Mutations in a nanobody designed against Abitram

The target was the protein Abitram from Dictyostelium discoideum.

Target sequence: MRTLIERYYSQYYFIDTTITDPNLTEDQYVNQHTNELAVIGVAPSHPVLQQEISKIEFKENAINNEVSGVRKTGGFKLQSNTILCVITCSNGKEYFLRSCIKGKLLEINKELINNPSLLKTNHATSGFLAIVEPMIKDKFMENPGLIKFEEYHKLRNIPIQKGPVFLKDNTNDED

Starting nanobody, numbered sequentially rather than by an antibody scheme: EVQLVESGGGLVQPGGSLRLSCAASGFTFSKYWMYWVRQAPGKGLEWVSEISPRGGYTKYPDSVKGRFTISRDNAKNTLYLQMNSLRPEDTAVYYCAKGTDSFWSEYGSADFDYRGQGTLVTVSS

Predicted structure:
């Protein structure tokens, strides 16, 4: 009954709860994996999903943040409001997307640089922005500015959709 | 060496319009976030507007949203504030402010490190 995200992730959202204008709700998701890493992306309410995207730019330090072997020290350090990328739309509008949590940057989704449409078609999956090692891993709600999945959907009036789950490991590896 | 010079203030009736300008020098204008802030008599500073270095992102508090428009001309090193539907409570000294952040922010909130001398806007019948 659970999606892949529901099975392996705790779902949180970084939002300003005082903003109700859907053209200004610059919400992002923060999905904490069972291994405690956080996947940062664009929430369904974000107005950029209704825009024609011209390009996505990441900070040079984030692009050059190589992981060679097991890298637990030295990474791009993040505050919750650190800008990770800028989305430029065809009409000249810009959207600034942020880390949402304090921690260390492990990787960005470099596919977005060459294929920005992935952000719109797959925002919750292969269109993610970044993977972050959170500073606060236990009691994750102590990270400031987060709300939980159910509160987000109620606040933004977004129906919770339970669709079919297509698990790739059911069929592909046995052949 | 950073200089910000505001102009365009004055006396206007309620419902009127004014356009403020800010001439910037002493820094690479196009690299920085820019702000308008205001100070009413006896009050603290209030944020009025912000704009990204390339002009593609703007933000306003509810008190001015829909009435005020920030813009910039990076070729002329000039910041603007178009103020429409002015109200008596908009009476204040308006300041142009340079952000501490260049294009990529590594700091917490939107801070500024310089502001101009201000231009007085008075909205009165």
């Amino acid at each position: 009954m659970r999606t892949l995200i529901e099975r392996y992730y705790s779902q949180y959202y970084f939002i300003d709860t005082t903003i109700t204008d859907p053209n200004l709700t610059e919400d992002q998701y923060v999905n904490q994996h069972t291994n405690e890493l956080a996947v940062i992306g664009v929430a369904p309410s974000h107005p950029v999903l209704q825009q024609e995207i011209s390009k996505i730019e990441f900070k040079e330090n984030a692009i050059n943040n190589e992981v060679s072997g097991v890298r637990k020290t030295g990474g791009f350090k993040l505050q919750s409001n650190t800008i990770l990328c800028v989305i430029t739309c065809s009409n000249g509008k810009e959207y600034f997307l942020r880390s949402c949590i304090k921690g260390k940057l492990l990787e960005i989704n470099k596919e977005l640089i060459n294929n920005p449409s992935l952000l719109k078609t797959n925002h919750a999956t292969s269109g993610f922005l970044a993977i972050v090692e959170p500073m606060i891993k236990d009691k994750f709600m102590e990270n400031p500015g987060l709300i939980k999945f159910e509160e987000y959907h109620k606040l933004r009036n977004i129906p919770i959709q339970k669709g079919p789950v297509f698990l790739k490991d059911n069929t592909n590896d046995e052949d | 060496e950073v200089q910000l010079v505001e102009s365009g203030g004055g006396l206007v009736q309620p419902g009127g319009s004014l356009r403020l300008s800010c001439a910037a020098s002493g820094f690479t204008f196009s690299k920085y976030w820019m702000y308008w802030v205001r100070q009413a008599p006896g009050k603290g500073l209030e944020w009025v507007s912000e704009i990204s270095p390339r002009g593609g992102y703007t933000k306003y508090p509810d008190s001015v949203k829909g009435r005020f428009t920030i813009s910039r001309d990076n070729a002329k090193n000039t910041l603007y504030l178009q103020m429409n539907s002015l109200r008596p409570e908009d009476t204040a000294v308006y300041y142009c402010a340079k952000g501490t952040d260049s294009f990529w922010s590594e700091y917490g909130s939107a801070d500024f490190d310089y502001r101009g001398q201000g231009t007085l806007v008075t909205v009165s019948s």

All structures and changes in binding described here were computed from a model of the interface, not measured.

The first candidate carried asparagine in place of Arg54, in the binder's CDR2, and the predicted loss was large. Arg54 had formed salt bridges with target Glu57 and Glu94, despite lying near the like charge of target Lys55. With asparagine, the nanobody could not be placed reliably on the target. A short, neutral side chain cannot pair with these glutamates as arginine did, which probably removed an anchor.

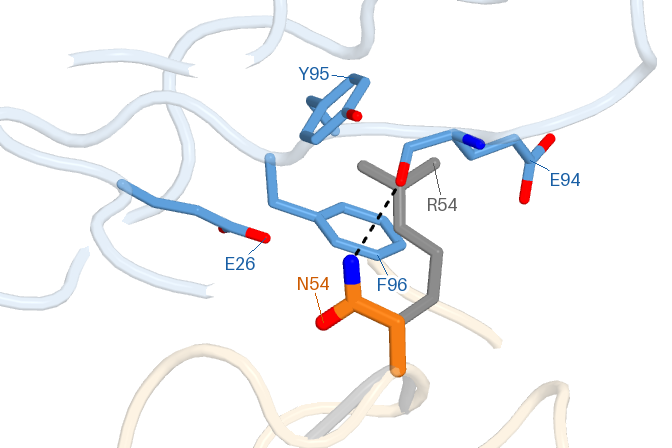
Asparagine (orange) in place of Arg54 (gray), with target Glu26, Glu94, Tyr95 and Phe96 (blue) and the old binder overlaid on the new pose. Here and below, any dashes link polar atoms that lie close in one sampled model; the description keeps to bonds found in a majority of the models.

Tryptophan in place of Phe103, in CDR3, was predicted to be probably harmful. The phenylalanine had rested against target Val86 and Phe96, whereas the tryptophan only grazed Val86 and Glu94, and binder Trp104 lost its contact with target Glu57. New contacts with target Ile19 and Phe76 apparently did not offset the looser fit in this pose.

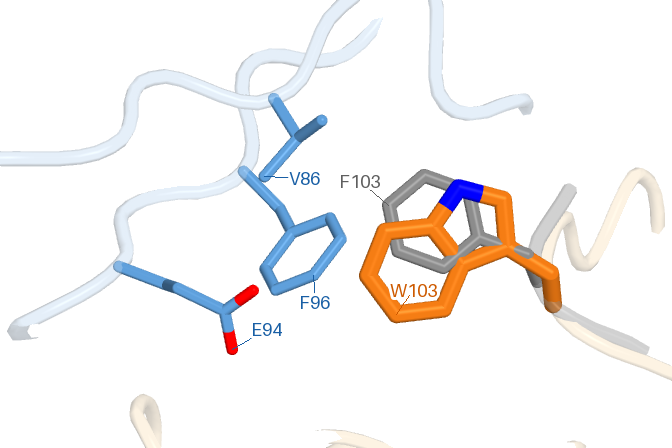
Tryptophan in place of Phe103, with target Val86, Glu94 and Phe96.

The next candidate combined tryptophan in place of Phe103 with methionine in place of Phe112, and ranked about level with the starting design. This time Trp103 kept the packing against target Val86 and Phe96. Position 112 made no lasting contact with the target as either residue, so any influence of the methionine was presumably indirect. The starting design remained the running best.

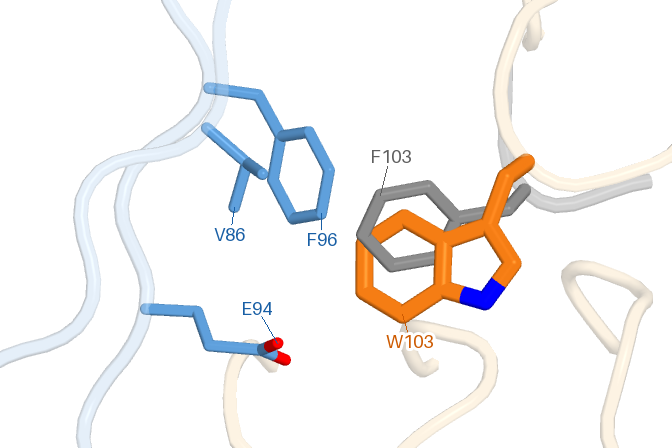
Tryptophan in place of Phe103, beside target Val86, Glu94 and Phe96.

Phenylalanine in place of Ser102, together with tryptophan in place of Tyr107, came out far behind in the prediction. Ser102 had had no stable partner, and Tyr107 had only brushed target Asn81. The candidate had no dependable pose, so its contacts could not explain the loss. One possibility is that a loop already holding Phe103 and Trp104 could not accommodate more large rings.

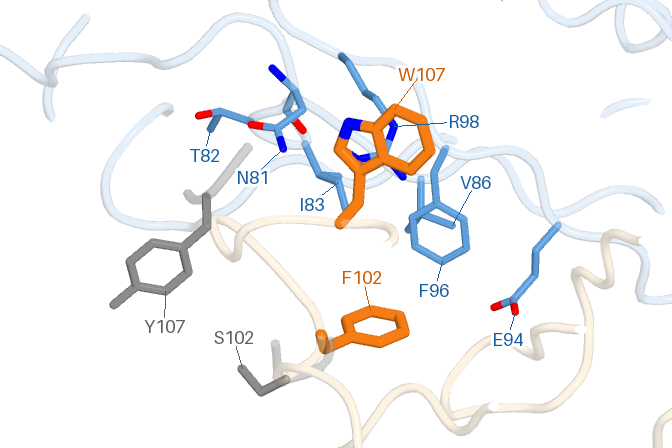
Phenylalanine in place of Ser102 and tryptophan in place of Tyr107, with target Asn81, Ile83, Val86, Phe96 and Arg98 and the old binder overlaid on the new pose.

Arginine in place of framework Lys65, with tryptophan in place of Phe103, was predicted to be helpful. Arg65 lay against target Leu24, which the lysine had scarcely reached, and Trp103 covered target Val86 and Phe96. Binder Glu106 lost its salt bridge to target Lys59. Because Trp103 alone had probably been unfavorable, the arginine appeared to make the difference in this pairing. Both mutations were carried forward in the new running best.

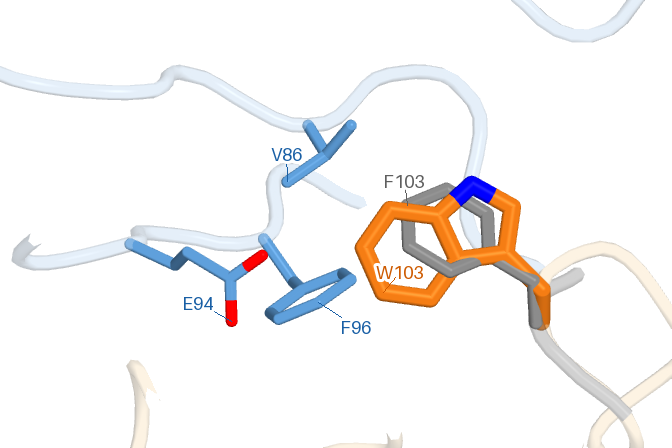
Tryptophan in place of Phe103, shown with target Val86, Glu94 and Phe96.

A candidate with lysine in place of Arg65, serine in place of Thr100 and threonine in place of Glu106 ranked lower than the running best. Lys65 still met target Leu24, and position 100 had no steady contact before or after. Thr106 hydrogen-bonded to target Asn81, where the glutamate had only skimmed target Lys77, Gln79 and Thr82. Further hydrogen bonds formed to target Thr18, Thr20 and Arg98, so the contacts did not account for the loss.

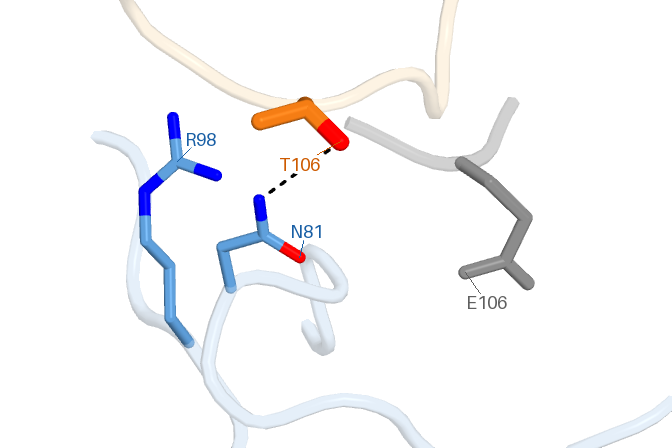
Threonine in place of Glu106, with target Asn81 and Arg98 and the old binder overlaid on the new pose.

Tyrosine in place of Arg65 was predicted to be harmless but brought no gain, and the running best kept its arginine. The ring leaned on target Leu24 as the arginine had, and binder Asp62 gained a hydrogen bond to target Thr20 while approaching the like charge of target Asp21. A positive charge at position 65 therefore seemed unnecessary.

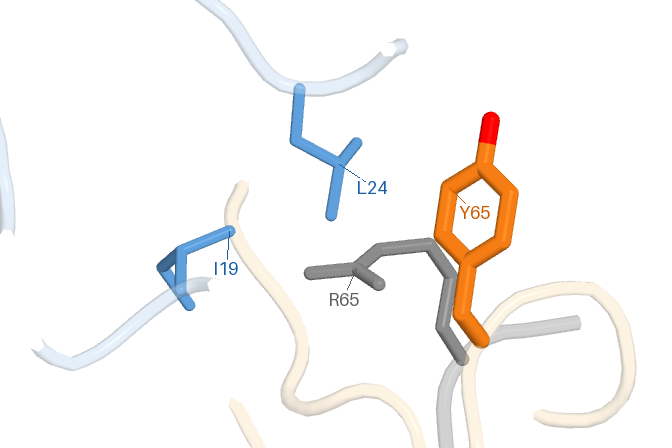
Tyrosine in place of Arg65, with target Ile19 and Leu24.

With lysine in place of Arg65 and aspartate in place of Ser105, the predicted effect was negative. Contact between position 65 and target Leu24 became marginal, and position 105 traded a faint contact with target Lys59 for one with Thr82. Hydrogen bonds to target Thr18 and Thr20 appeared, but binder Arg54 lost its salt bridge to target Glu94, which may have mattered more. Both candidates that restored Lys65 had fallen behind, although neither isolated that mutation.

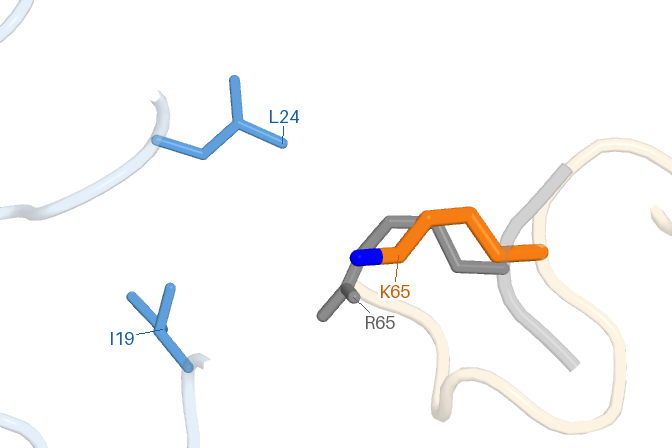
Lysine in place of Arg65, with target Ile19 and Leu24.

Threonine in place of Glu106, methionine in place of Phe112 and valine in place of Tyr114 together left the prediction essentially unchanged. Thr106 replaced the glutamate's glancing contacts with packing against target Phe76 and a backbone hydrogen bond to target Thr82, while binder Arg65 paired with target Asp21. Positions 112 and 114 did not steadily engage the target in either design. The mutations were not retained.

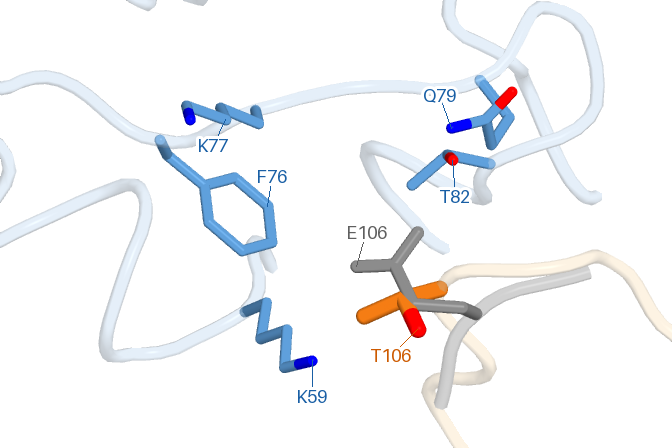
Threonine in place of Glu106, with target Lys59, Phe76, Lys77, Gln79 and Thr82.

Another candidate had phenylalanine in place of Ser102, glutamate in place of Trp104, histidine in place of Ser105 and threonine in place of Glu106, and it came out ahead in the prediction. The pose shifted, and Phe102 settled on target Val86 and Phe96, giving a previously unengaged position a hydrophobic partner. Trp104 had lain against target Phe58, Lys59, Cys85 and Val86, whereas Glu104 formed a salt bridge with that lysine. His105 hydrogen-bonded to target Arg98 through both backbone and side chain, and Thr106 sat against target Asn81. In the framework, Asp62 bonded to target Thr20 and Arg65 paired with target Asp21.

All four mutations entered the running best, and none could be credited alone. Phe102 had earlier been part of a large predicted loss, so its value probably depended on its neighbors, perhaps on the removal of the bulky Trp104.

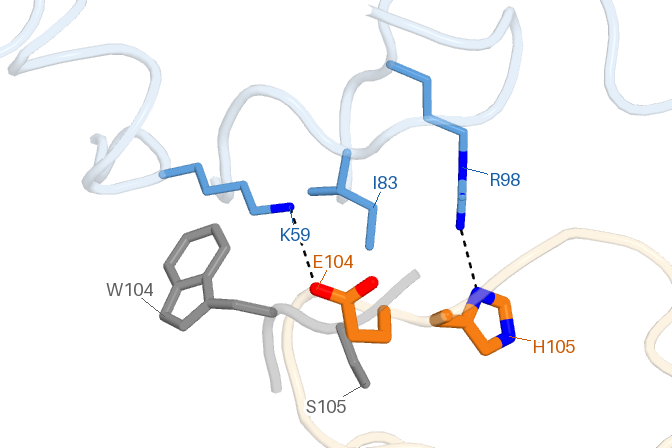
Glutamate in place of Trp104 and histidine in place of Ser105, with target Lys59, Ile83 and Arg98 and the old binder overlaid on the new pose.

Asparagine in place of framework Asp62 was neutral in the prediction and was not kept. The amide preserved the hydrogen bond to target Thr20, suggesting that this bond needed no charge. Binder Arg65 exchanged its salt bridge with target Asp21 for contact with Ile19, binder Trp103 reached target Val86, and binder Tyr107 came away from target Phe14.

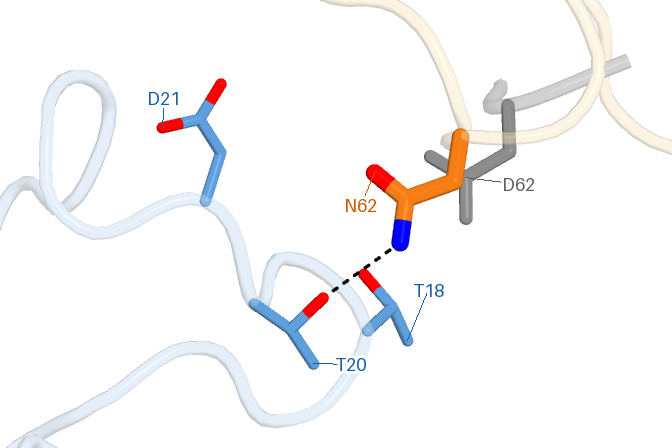
Asparagine in place of Asp62, with target Thr18, Thr20 and Asp21.

Proline in place of Ser109, methionine in place of Phe112 and valine in place of Tyr114 ranked about the same as the running best, which was kept. None of these CDR3 positions held a persistent contact with the target before or after, which probably explains their tolerance.

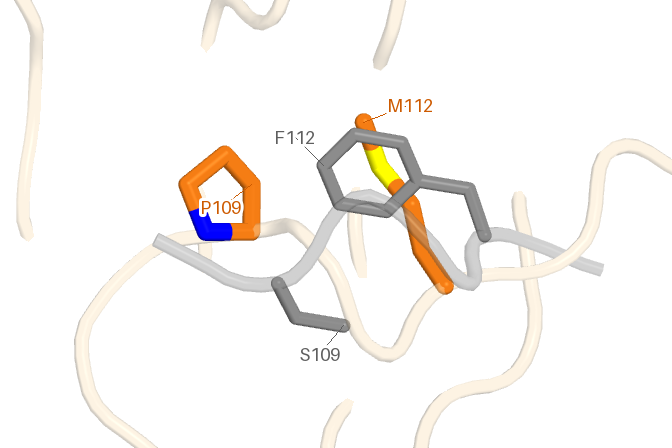
Proline in place of Ser109 and methionine in place of Phe112, with no target residue near enough to be drawn.

Asparagine in place of Asp62, tyrosine in place of Arg65 and tryptophan in place of Tyr107 gave a predicted gain, and the candidate became the running best. Tyr107 had rested on target Phe14 and Arg98, and the larger indole extended that contact to Ile15 and Asp16. Asn62 kept the bond to target Thr20 and added one to the backbone of Asp21, while Tyr65 gave up the salt bridge to Asp21 and the packing against Leu24. The mutations at 62 and 65 had each been neutral alone in earlier candidates, but Trp107 was never tested singly, so the gain could be assigned only to the combination.

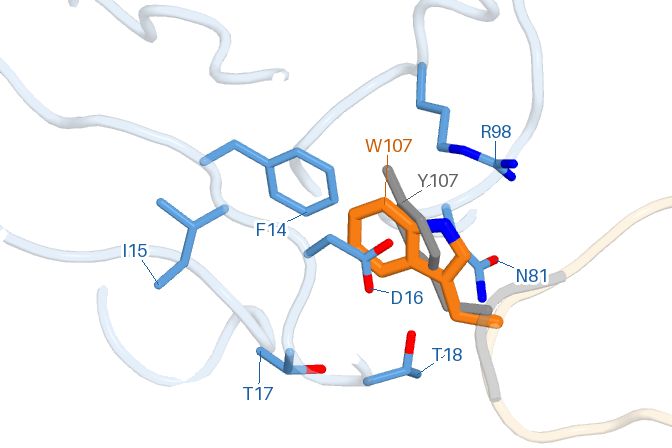
Tryptophan in place of Tyr107, with target Phe14, Ile15, Asp16, Thr17, Thr18, Asn81 and Arg98.

Asparagine in place of Tyr57, in CDR2, was predicted to be harmful. The tyrosine had hydrogen-bonded to target Glu26 and lain across Glu26, Glu94 and Phe96. Asn57 still touched the latter two and bonded to the Glu94 backbone, but no longer reached Glu26. Binder Lys59 switched its salt bridge from target Asp16 to Glu26, and binder Trp107 lost contact with target Ile15. The reach of the phenol ring thus seemed to help organize the neighboring contacts, and Tyr57 was retained.

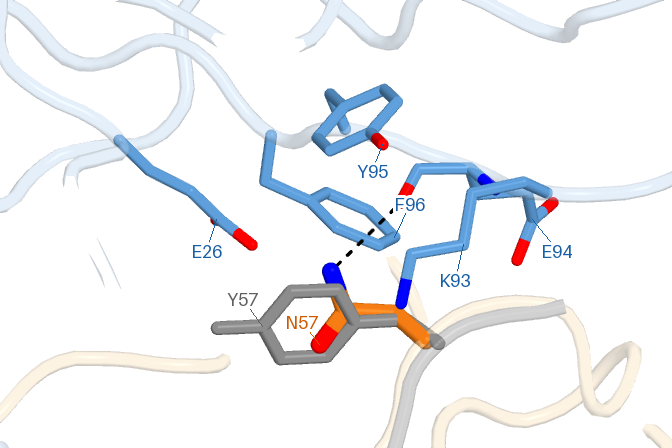
Asparagine in place of Tyr57, with target Glu26, Lys93, Glu94, Tyr95 and Phe96.

The best design overall differed from the start by Asn62, Tyr65, Phe102, Trp103, Glu104, His105, Thr106 and Trp107. It ranked far higher than the starting nanobody, and its interface was predicted with confidence.

Final sequence: EVQLVESGGGLVQPGGSLRLSCAASGFTFSKYWMYWVRQAPGKGLEWVSEISPRGGYTKYPNSVYGRFTISRDNAKNTLYLQMNSLRPEDTAVYYCAKGTDFWEHTWGSADFDYRGQGTLVTVSS

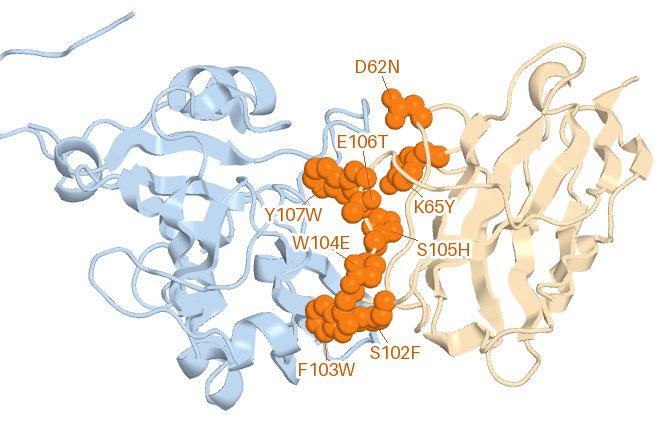
The whole final complex, with the target in pale blue, the binder in pale orange and the side chains that differ from the start as orange spheres.

Overall, the predictions favored a binder that covered the target's hydrophobic strand surface with aromatic rings. Binder Trp33, Tyr57 and Phe102 gathered on target Phe96, with Phe102 also covering Val86. Binder Trp103 lay against target Phe58, Lys59, Ile83 and Cys85, and binder Trp107 spanned target Phe14 to Asp16 and Arg98.

Around these rings, the predictions favored matched polar groups. In CDR2, Arg54 paired with target Glu57 and Glu94, Ser52 and the Gly56 backbone bonded to Glu94, and binder Lys59 paired with target Asp16. The best design also offered an acid at 104 to target Lys59, and hydrogen-bonding side chains at 105 and 62 to target Arg98 and Thr20, respectively. Arginine or tyrosine appeared preferable to lysine at 65, while changes at 109, 112 and 114 offered little. The predictions disfavored shortening Arg54 or Tyr57 to asparagine, and adding large rings at 102 and 107 to an otherwise unchanged CDR3.